Ranked variants of a minibinder against a Mesorhizobium RNA-binding protein

Target, an RNA-binding protein from Mesorhizobium: MVFTRYSGIFTPAELTLLQTVFDTLCKERRLALKDKDQRDDLAREVIQRFESGYSNEDDLLQSLSKRRRTNVQSSAANP

Starting minibinder: SPEEEELIAEIIELIEELEELLEAMPESPSLFLLKYLNKFIIRRARRKARGPGKRALKRTVRENVRFFRRFIRAAQ

Backbone model:
């Protein structure tokens, strides 16, 4: 089924996906309910990344992981 | 126009349903983002209620009301 989303307001499927990603990241980062500022920041970051094009769970999780990306060093070298 | 004001009132009524559902949601780690998003939706819908695209806005807010109502019912 194709969803037509009103700008800035999420569909139910998107709400579920965002919640799952957020919960996983909070668990990974050990954020409790009392860490409101950090959870708010993460919530904004998850939403921002989703709106920029990371629309599936794996892409969102990888883009928001605290792990540093290191695969760039294998790009084509000057001969 | 009378039709436009009626549509705005319908949107506000749906937003008020979202506010009731937000208040009914328990405080838990697994629901933090959904509560955050409900507040986000309420705020944006109130700003947009008098703007263009009211019929689409009404439809979208109604879908969210149904989602949160179903979700809360399942959690009880």

All structures and binding changes described here were computed, not measured.

Design 1 carried Gly53Gln. Of the two, the parent sequence and this variant, neither was predicted to be the better binder. In the binder's loop, Gly53 had only grazed target Tyr6, whereas glutamine rested against it. The added contact brought no evident benefit, and the starting design remained the parent sequence.

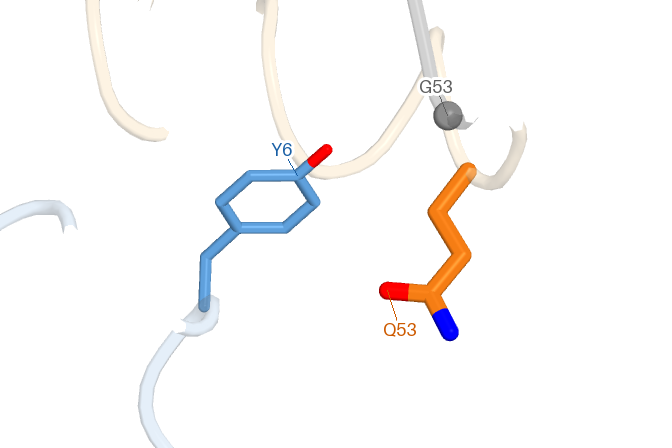
Gly53Gln beside target Tyr6, with the old side chain in gray, the new one in orange and the target in blue. In every panel, a dashed line is a polar contact in that particular model; the text goes by what most predictions agree on, which may be fewer bonds.

Design 2 carried Phe32Arg, which I'd call a loser for predicted binding. Phe32, on helix 2, had lain against target Arg39, and the variant could not be placed reliably. A positive charge probably suited that neighbor less well than a flat, nonpolar ring. Phe32 stayed.

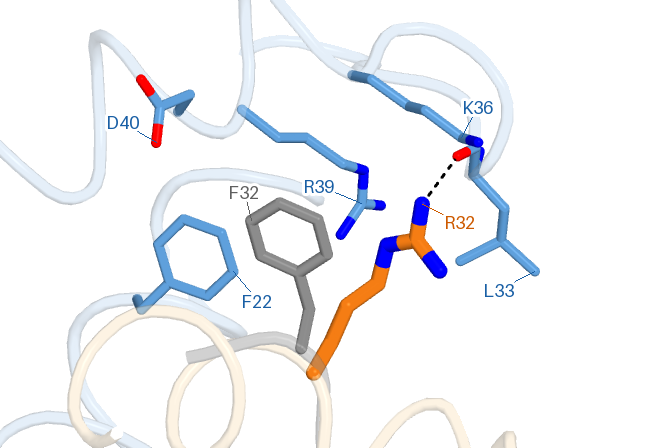
Phe32Arg among target Phe22, Lys36, Arg39 and Asp40.

Design 3, Leu31Pro/Phe32Leu/Tyr36Asp/Phe40Asp, behaved in the model as a severely compromised binder and was dropped. On helix 2, Leu31 had made no consistent contact, while Phe32, Tyr36 and Phe40 had met target Arg39, Ile47 and Phe10, respectively. No dependable complex emerged. Losing the aromatic rings, adding charges near hydrophobic residues and putting proline in a helix could each have contributed.

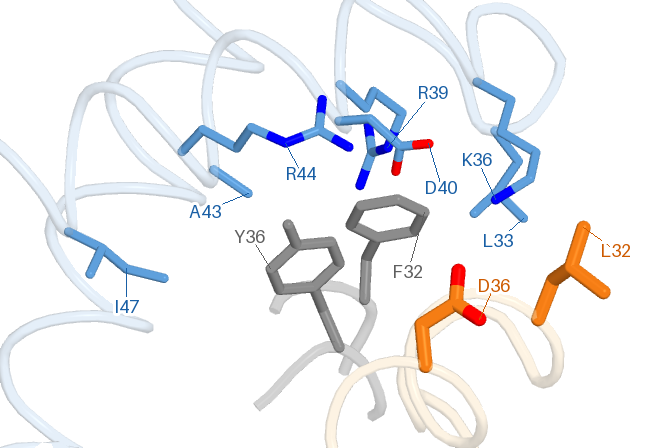
Phe32Leu and Tyr36Asp near target Arg39, Asp40 and Ile47, with the variant laid onto the earlier design's pose.

Design 4, Ala56Trp, was best thought of as a neutral edit for predicted binding. On helix 3, alanine had touched target Tyr6, and tryptophan reached target Thr4 instead. The larger side chain seemed merely to trade one contact for another and was not kept.

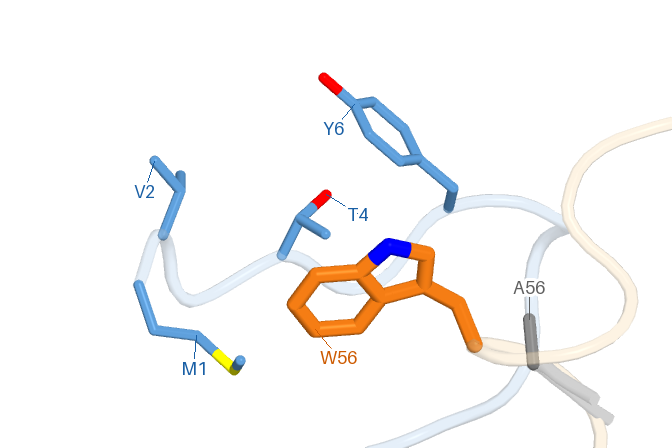
Ala56Trp with target Met1, Val2, Thr4 and Tyr6.

In design 5 the edit was Pro29Ala, and predicted binding worsened. At the start of helix 2, Pro29 had leaned on target Leu33 and hydrogen-bonded through its backbone to target Arg39. Alanine held neither contact, and binder Leu33 and Phe40 parted from target Leu18 and Phe10, respectively. Proline, which may have helped position the helix, was retained.

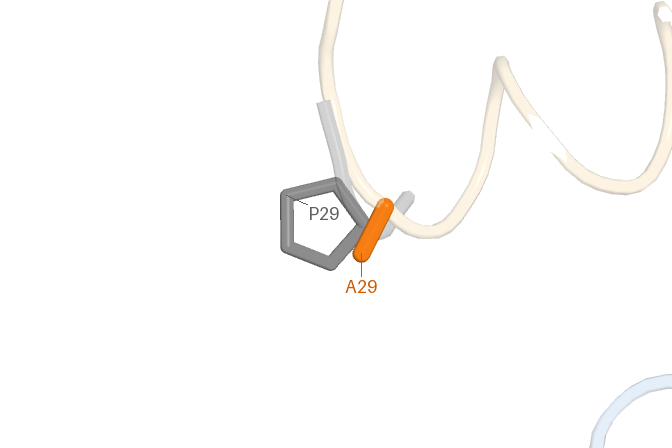
Pro29Ala, with the old binder laid onto the new pose and no target residue close enough to draw.

With Phe32Tyr swapped in, design 6 ended up a weaker predicted binder. Phenylalanine had rested on target Arg39, but the tyrosine variant gave no trustworthy arrangement to compare. Together with Phe32Arg, this hinted that the site disfavored added polarity, even a hydroxyl. The edit was dropped.

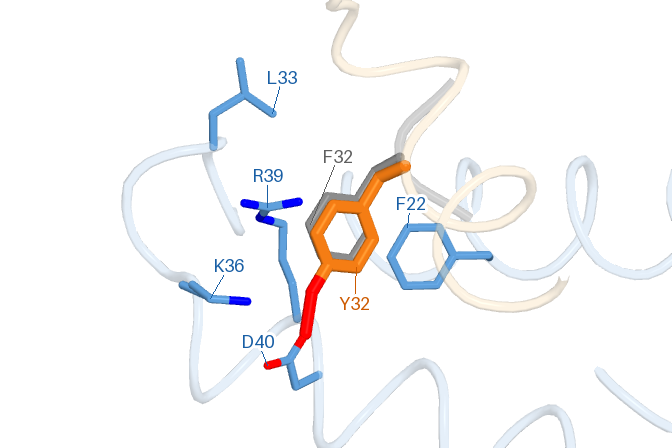
Phe32Tyr among target Phe22, Lys36, Arg39 and Asp40.

Design 7 carried Phe67Val. Between it and the parent sequence, the better predicted binder was the parent, which was kept. Phe67 on helix 3 had covered target Pro12 and Leu15. Valine was perhaps too short to span them, although the variant's placement was too uncertain to show this.

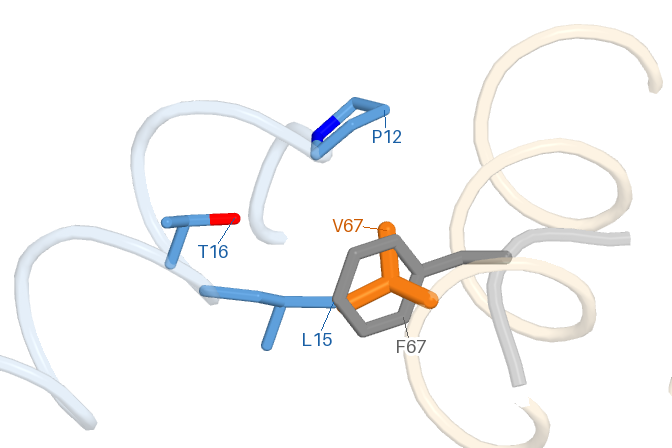
Phe67Val facing target Pro12, Leu15 and Thr16.

Design 8 carried Leu34Asn, and I'd call it a loser for modelled binding. Leu34 on helix 2 had lain along target Gln19, and the variant found no well-defined position. Asparagine offers less nonpolar surface and favors helices less, either of which might have mattered. Leu34 stayed.

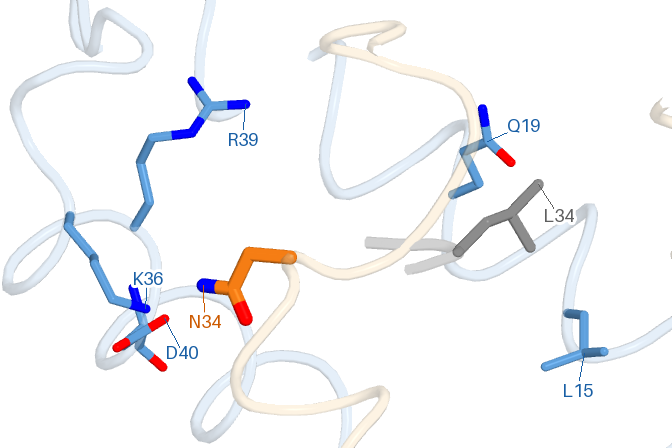
Leu34Asn with target residues including Leu15 and Gln19, the variant laid onto the earlier design's pose.

Design 9, Ile41Leu, behaved as a compromised binder in the prediction and was set aside. Both side chains reached from helix 2 to target Ile9, so the contacts did not explain the loss.

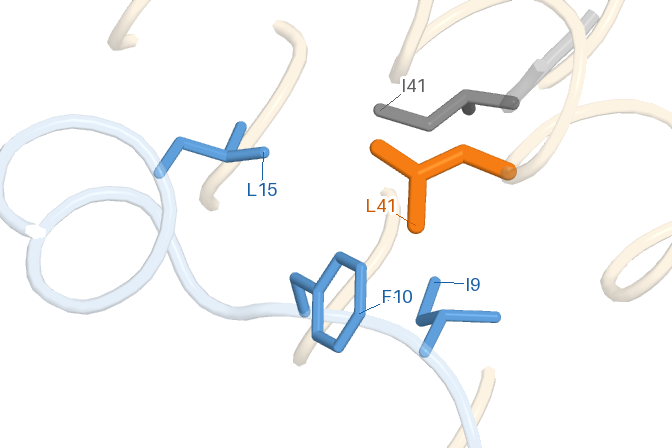
Ile41Leu beside target Ile9, Phe10 and Leu15.

Design 10, Val61Leu, could be thought of as an upgrade to predicted binding. Valine on helix 3 had made no lasting contact, whereas the longer leucine reached target Ile9, plausibly extending the hydrophobic interface. Binder Phe32 also met target Asp40, and binder Ala56 met target Ser7. This became the parent sequence.

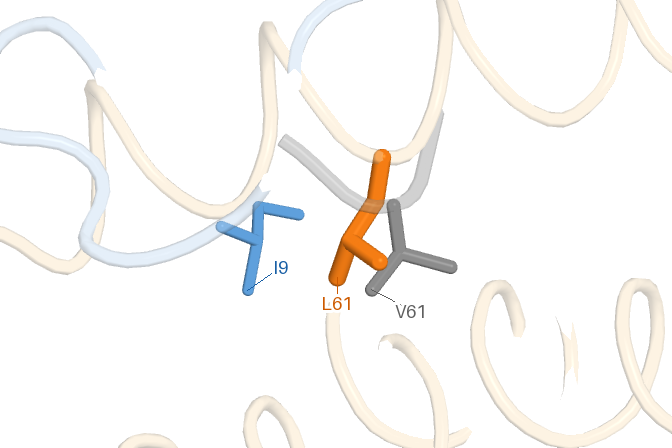
Val61Leu beside target Ile9.

For design 11 the edit was Phe71Glu, and computed binding improved. Both side chains on helix 3 only brushed target Gln19, so the local contacts explained little, though glutamate may have suited this polar edge better. Elsewhere, binder Tyr36 gained a hydrogen bond to target Asp40, and binder Lys48 gained one to the backbone of target Ser7. Binder Ala56 and Thr60 left that serine, and Leu61 lost its contact with target Ile9. Glu71 was carried forward alongside Leu61.

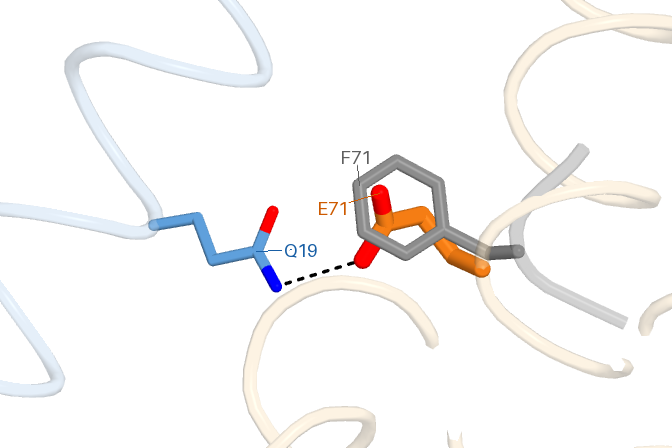
Phe71Glu beside target Gln19.

With Leu33Tyr/Leu34Met/Leu37Ala/Phe67Ala swapped in, design 12 ended up a far weaker predicted binder and was dropped. On helix 2, Tyr33 kept leucine's contacts with target Leu18, Phe22 and Ala43 and added hydrogen bonds, but Met34 only skimmed target Gln19. Leu37 had nestled among target Phe10, Leu15, Leu18 and Ile47, of which alanine just reached Leu15. Ala67 kept target Pro12 but lost Leu15. The lost hydrophobic packing probably outweighed any gain, though no edit was isolated.

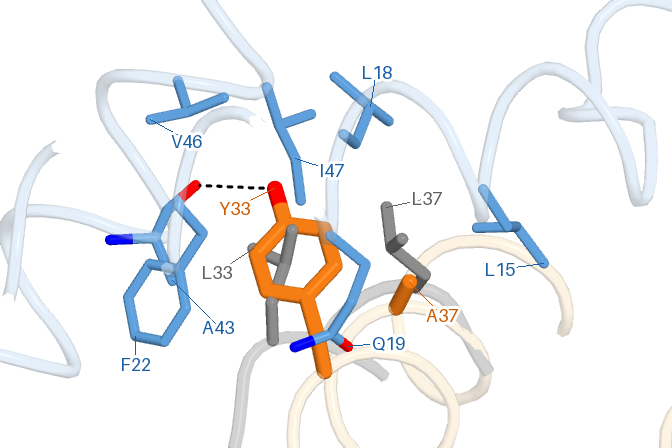
Leu33Tyr and Leu37Ala against target Leu15, Leu18, Gln19, Phe22, Ala43 and Ile47.

Design 13 carried Arg44Leu. Of the variant and the parent sequence, the parent was by far the better predicted binder. From helix 2, Arg44 had touched target Ile9 and hydrogen-bonded to the backbone of target Tyr6. Leucine kept the packing but could not supply the bond, suggesting that a polar link to this target loop mattered. Arg44 stayed.

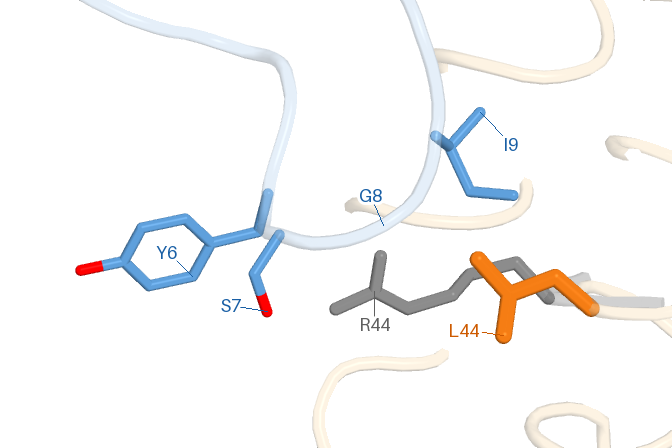
Arg44Leu beside target Tyr6, Ser7, Gly8 and Ile9.

Design 14 carried Ser28Met, which I'd call neutral for predicted binding. Neither side chain at this loop position engaged the target consistently. Binder Ile41 lost touch with target Ile9, and binder Lys48 lost its bond to target Ser7, at no apparent cost. The parent sequence was unchanged.

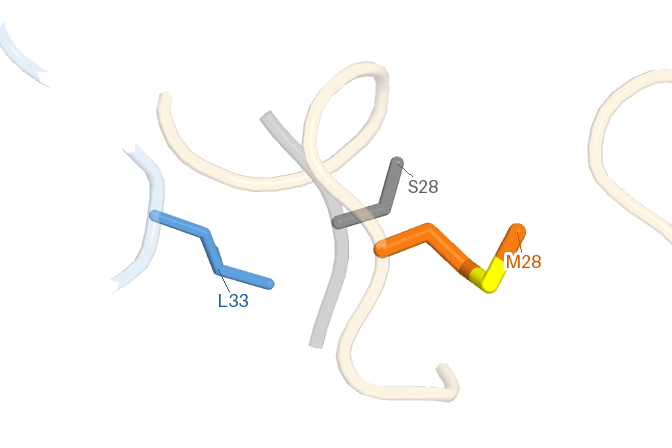
Ser28Met near target Leu33.

Design 15, Leu34Asn/Leu37Val/Lys48His/Thr60Leu, behaved in the model as a badly compromised binder and was not kept. Asn34 replaced packing against target Gln19 with a hydrogen bond, and Val37 fell short of target Leu18. His48, on helix 2, gave up lysine's bond to target Ser7 and leaned on target Tyr6. Leu60, on helix 3, kept threonine's contacts with target Ile9 and Thr11. Leu34Asn had been unfavorable alone in an earlier parent sequence and probably contributed, but the shares of the other edits were unresolved.

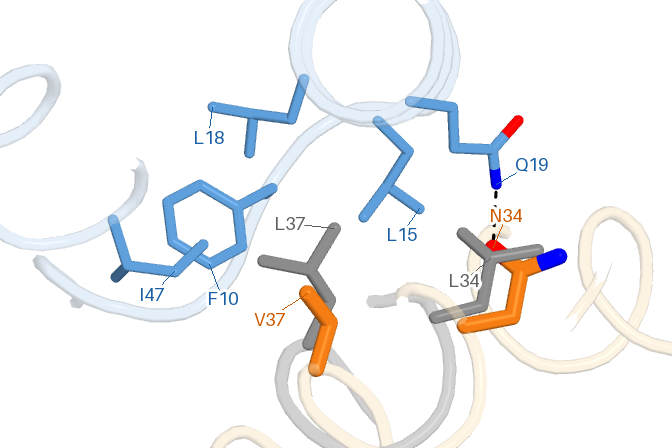
Leu37Val and Leu34Asn with target Phe10, Leu15, Leu18, Gln19 and Ile47.

Design 16, Tyr36Arg, amounted to an upgrade to predicted binding. Tyrosine had hydrogen-bonded to target Asp40 and touched target Ala43. Arginine formed a salt bridge with that aspartate, which apparently outweighed the nearby positive charge of target Lys36. Binder Phe32 also gained contact with that lysine, while binder Ile41 and Arg44 lost their packing on target Ile9. Arg36 joined the parent sequence.

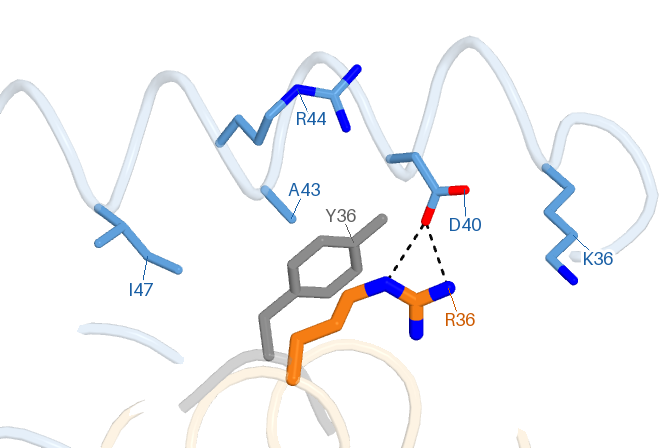
Tyr36Arg among target Lys36, Asp40, Ala43 and Ile47.

In design 17 the edits were Leu33Ile/Arg36Ile/Lys48Arg/Pro52Lys, and predicted binding improved. Ile33 kept target Leu18, Phe22 and Ala43, exchanging target Ile47 for Gln19. Ile36 gave up the salt bridge and made only glancing contact. Arg48 retained lysine's bond to the backbone of target Ser7, left target Ile9, and added hydrogen bonds and packing with target Tyr6 and Ser7. In the loop, Lys52 bonded through its backbone to target Tyr6, as proline had. Binder Glu27 also gained a salt bridge to target Lys36, and binder Glu71 a hydrogen bond to target Gln19. No single edit could be credited, and all four were carried forward.

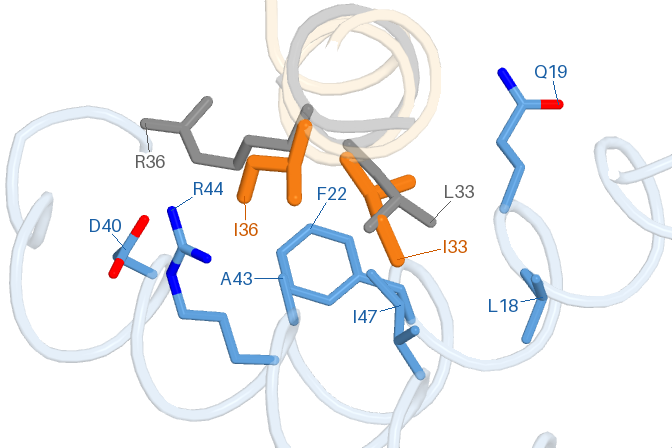
Leu33Ile and Arg36Ile with target Leu18, Gln19, Phe22, Asp40, Ala43 and Ile47.

With Arg48Lys swapped in, design 18 was predicted to bind much like the parent sequence. Lysine lay against target Ile9 and lost arginine's bonds to target Tyr6 and Ser7, while binder Lys52 and Leu57 also let go of that tyrosine. Arginine's richer contacts therefore seemed unnecessary for the gain in design 17. The parent sequence kept Arg48.

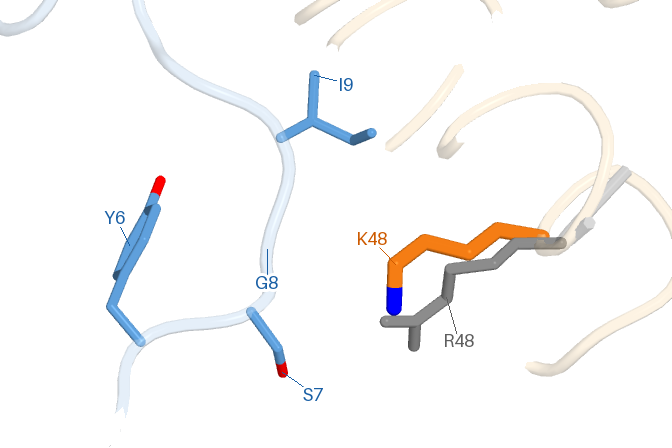
Arg48Lys beside target Tyr6, Ser7, Gly8 and Ile9.

Design 19 carried Glu63Ala. Between it and the parent sequence, neither stood out as the better predicted binder. Both side chains on helix 3 touched target Pro12, suggesting that the contact did not need the carboxylate. The edit was not adopted.

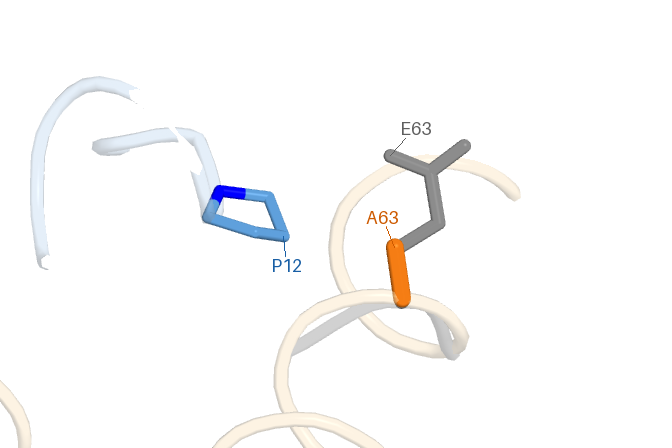
Glu63Ala beside target Pro12.

The best overall was design 17, with a confidently modelled interface and far better predicted binding than the start. Its net edits were Leu33Ile/Tyr36Ile/Lys48Arg/Pro52Lys/Val61Leu/Phe71Glu.

Final sequence: SPEEEELIAEIIELIEELEELLEAMPESPSLFILKILNKFIIRRARRRARGKGKRALKRTLRENVRFFRREIRAAQ

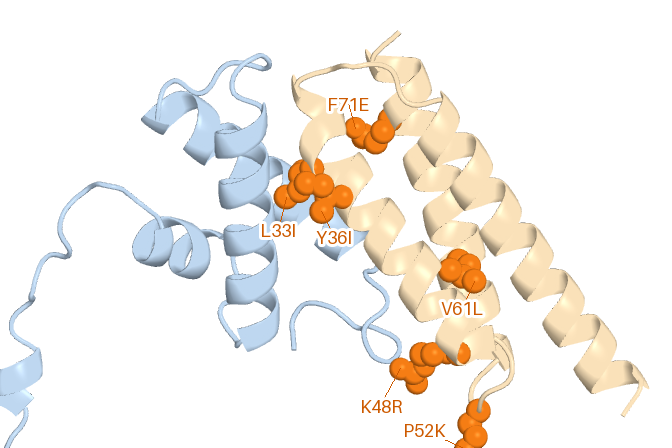
The whole final complex, with the target in pale blue, the binder in pale orange and side chains that differ from the start as orange spheres.

The predictions favored a hydrophobic face on binder helices 2 and 3, covering target Ile9, Phe10, Pro12, Leu15, Leu18, Phe22 and Ile47. Binder Ile33, Leu37, Phe40, Ile41, Leu57, Phe67 and Phe68 supplied most of it. Single edits supported proline at binder position 29, phenylalanine at 32 and 67, leucine at 34 and 61, and isoleucine at 41. Support for a full-sized hydrophobic side chain at 37 came only from combined edits.

Around that face, the predictions favored glutamate at binder position 71, near target Gln19, and arginine at 44, which in the final complex bonded to the backbone of target Gly8 and formed a salt bridge with target Glu51. Position 36 did well with arginine or, alongside other edits, isoleucine, while the single edits at 28, 48, 53, 56 and 63 made little difference. The changes to avoid, as modelled, were adding polarity at 32 or 34, shrinking the side chains over target Leu15, and replacing binder Arg44 with a nonpolar residue.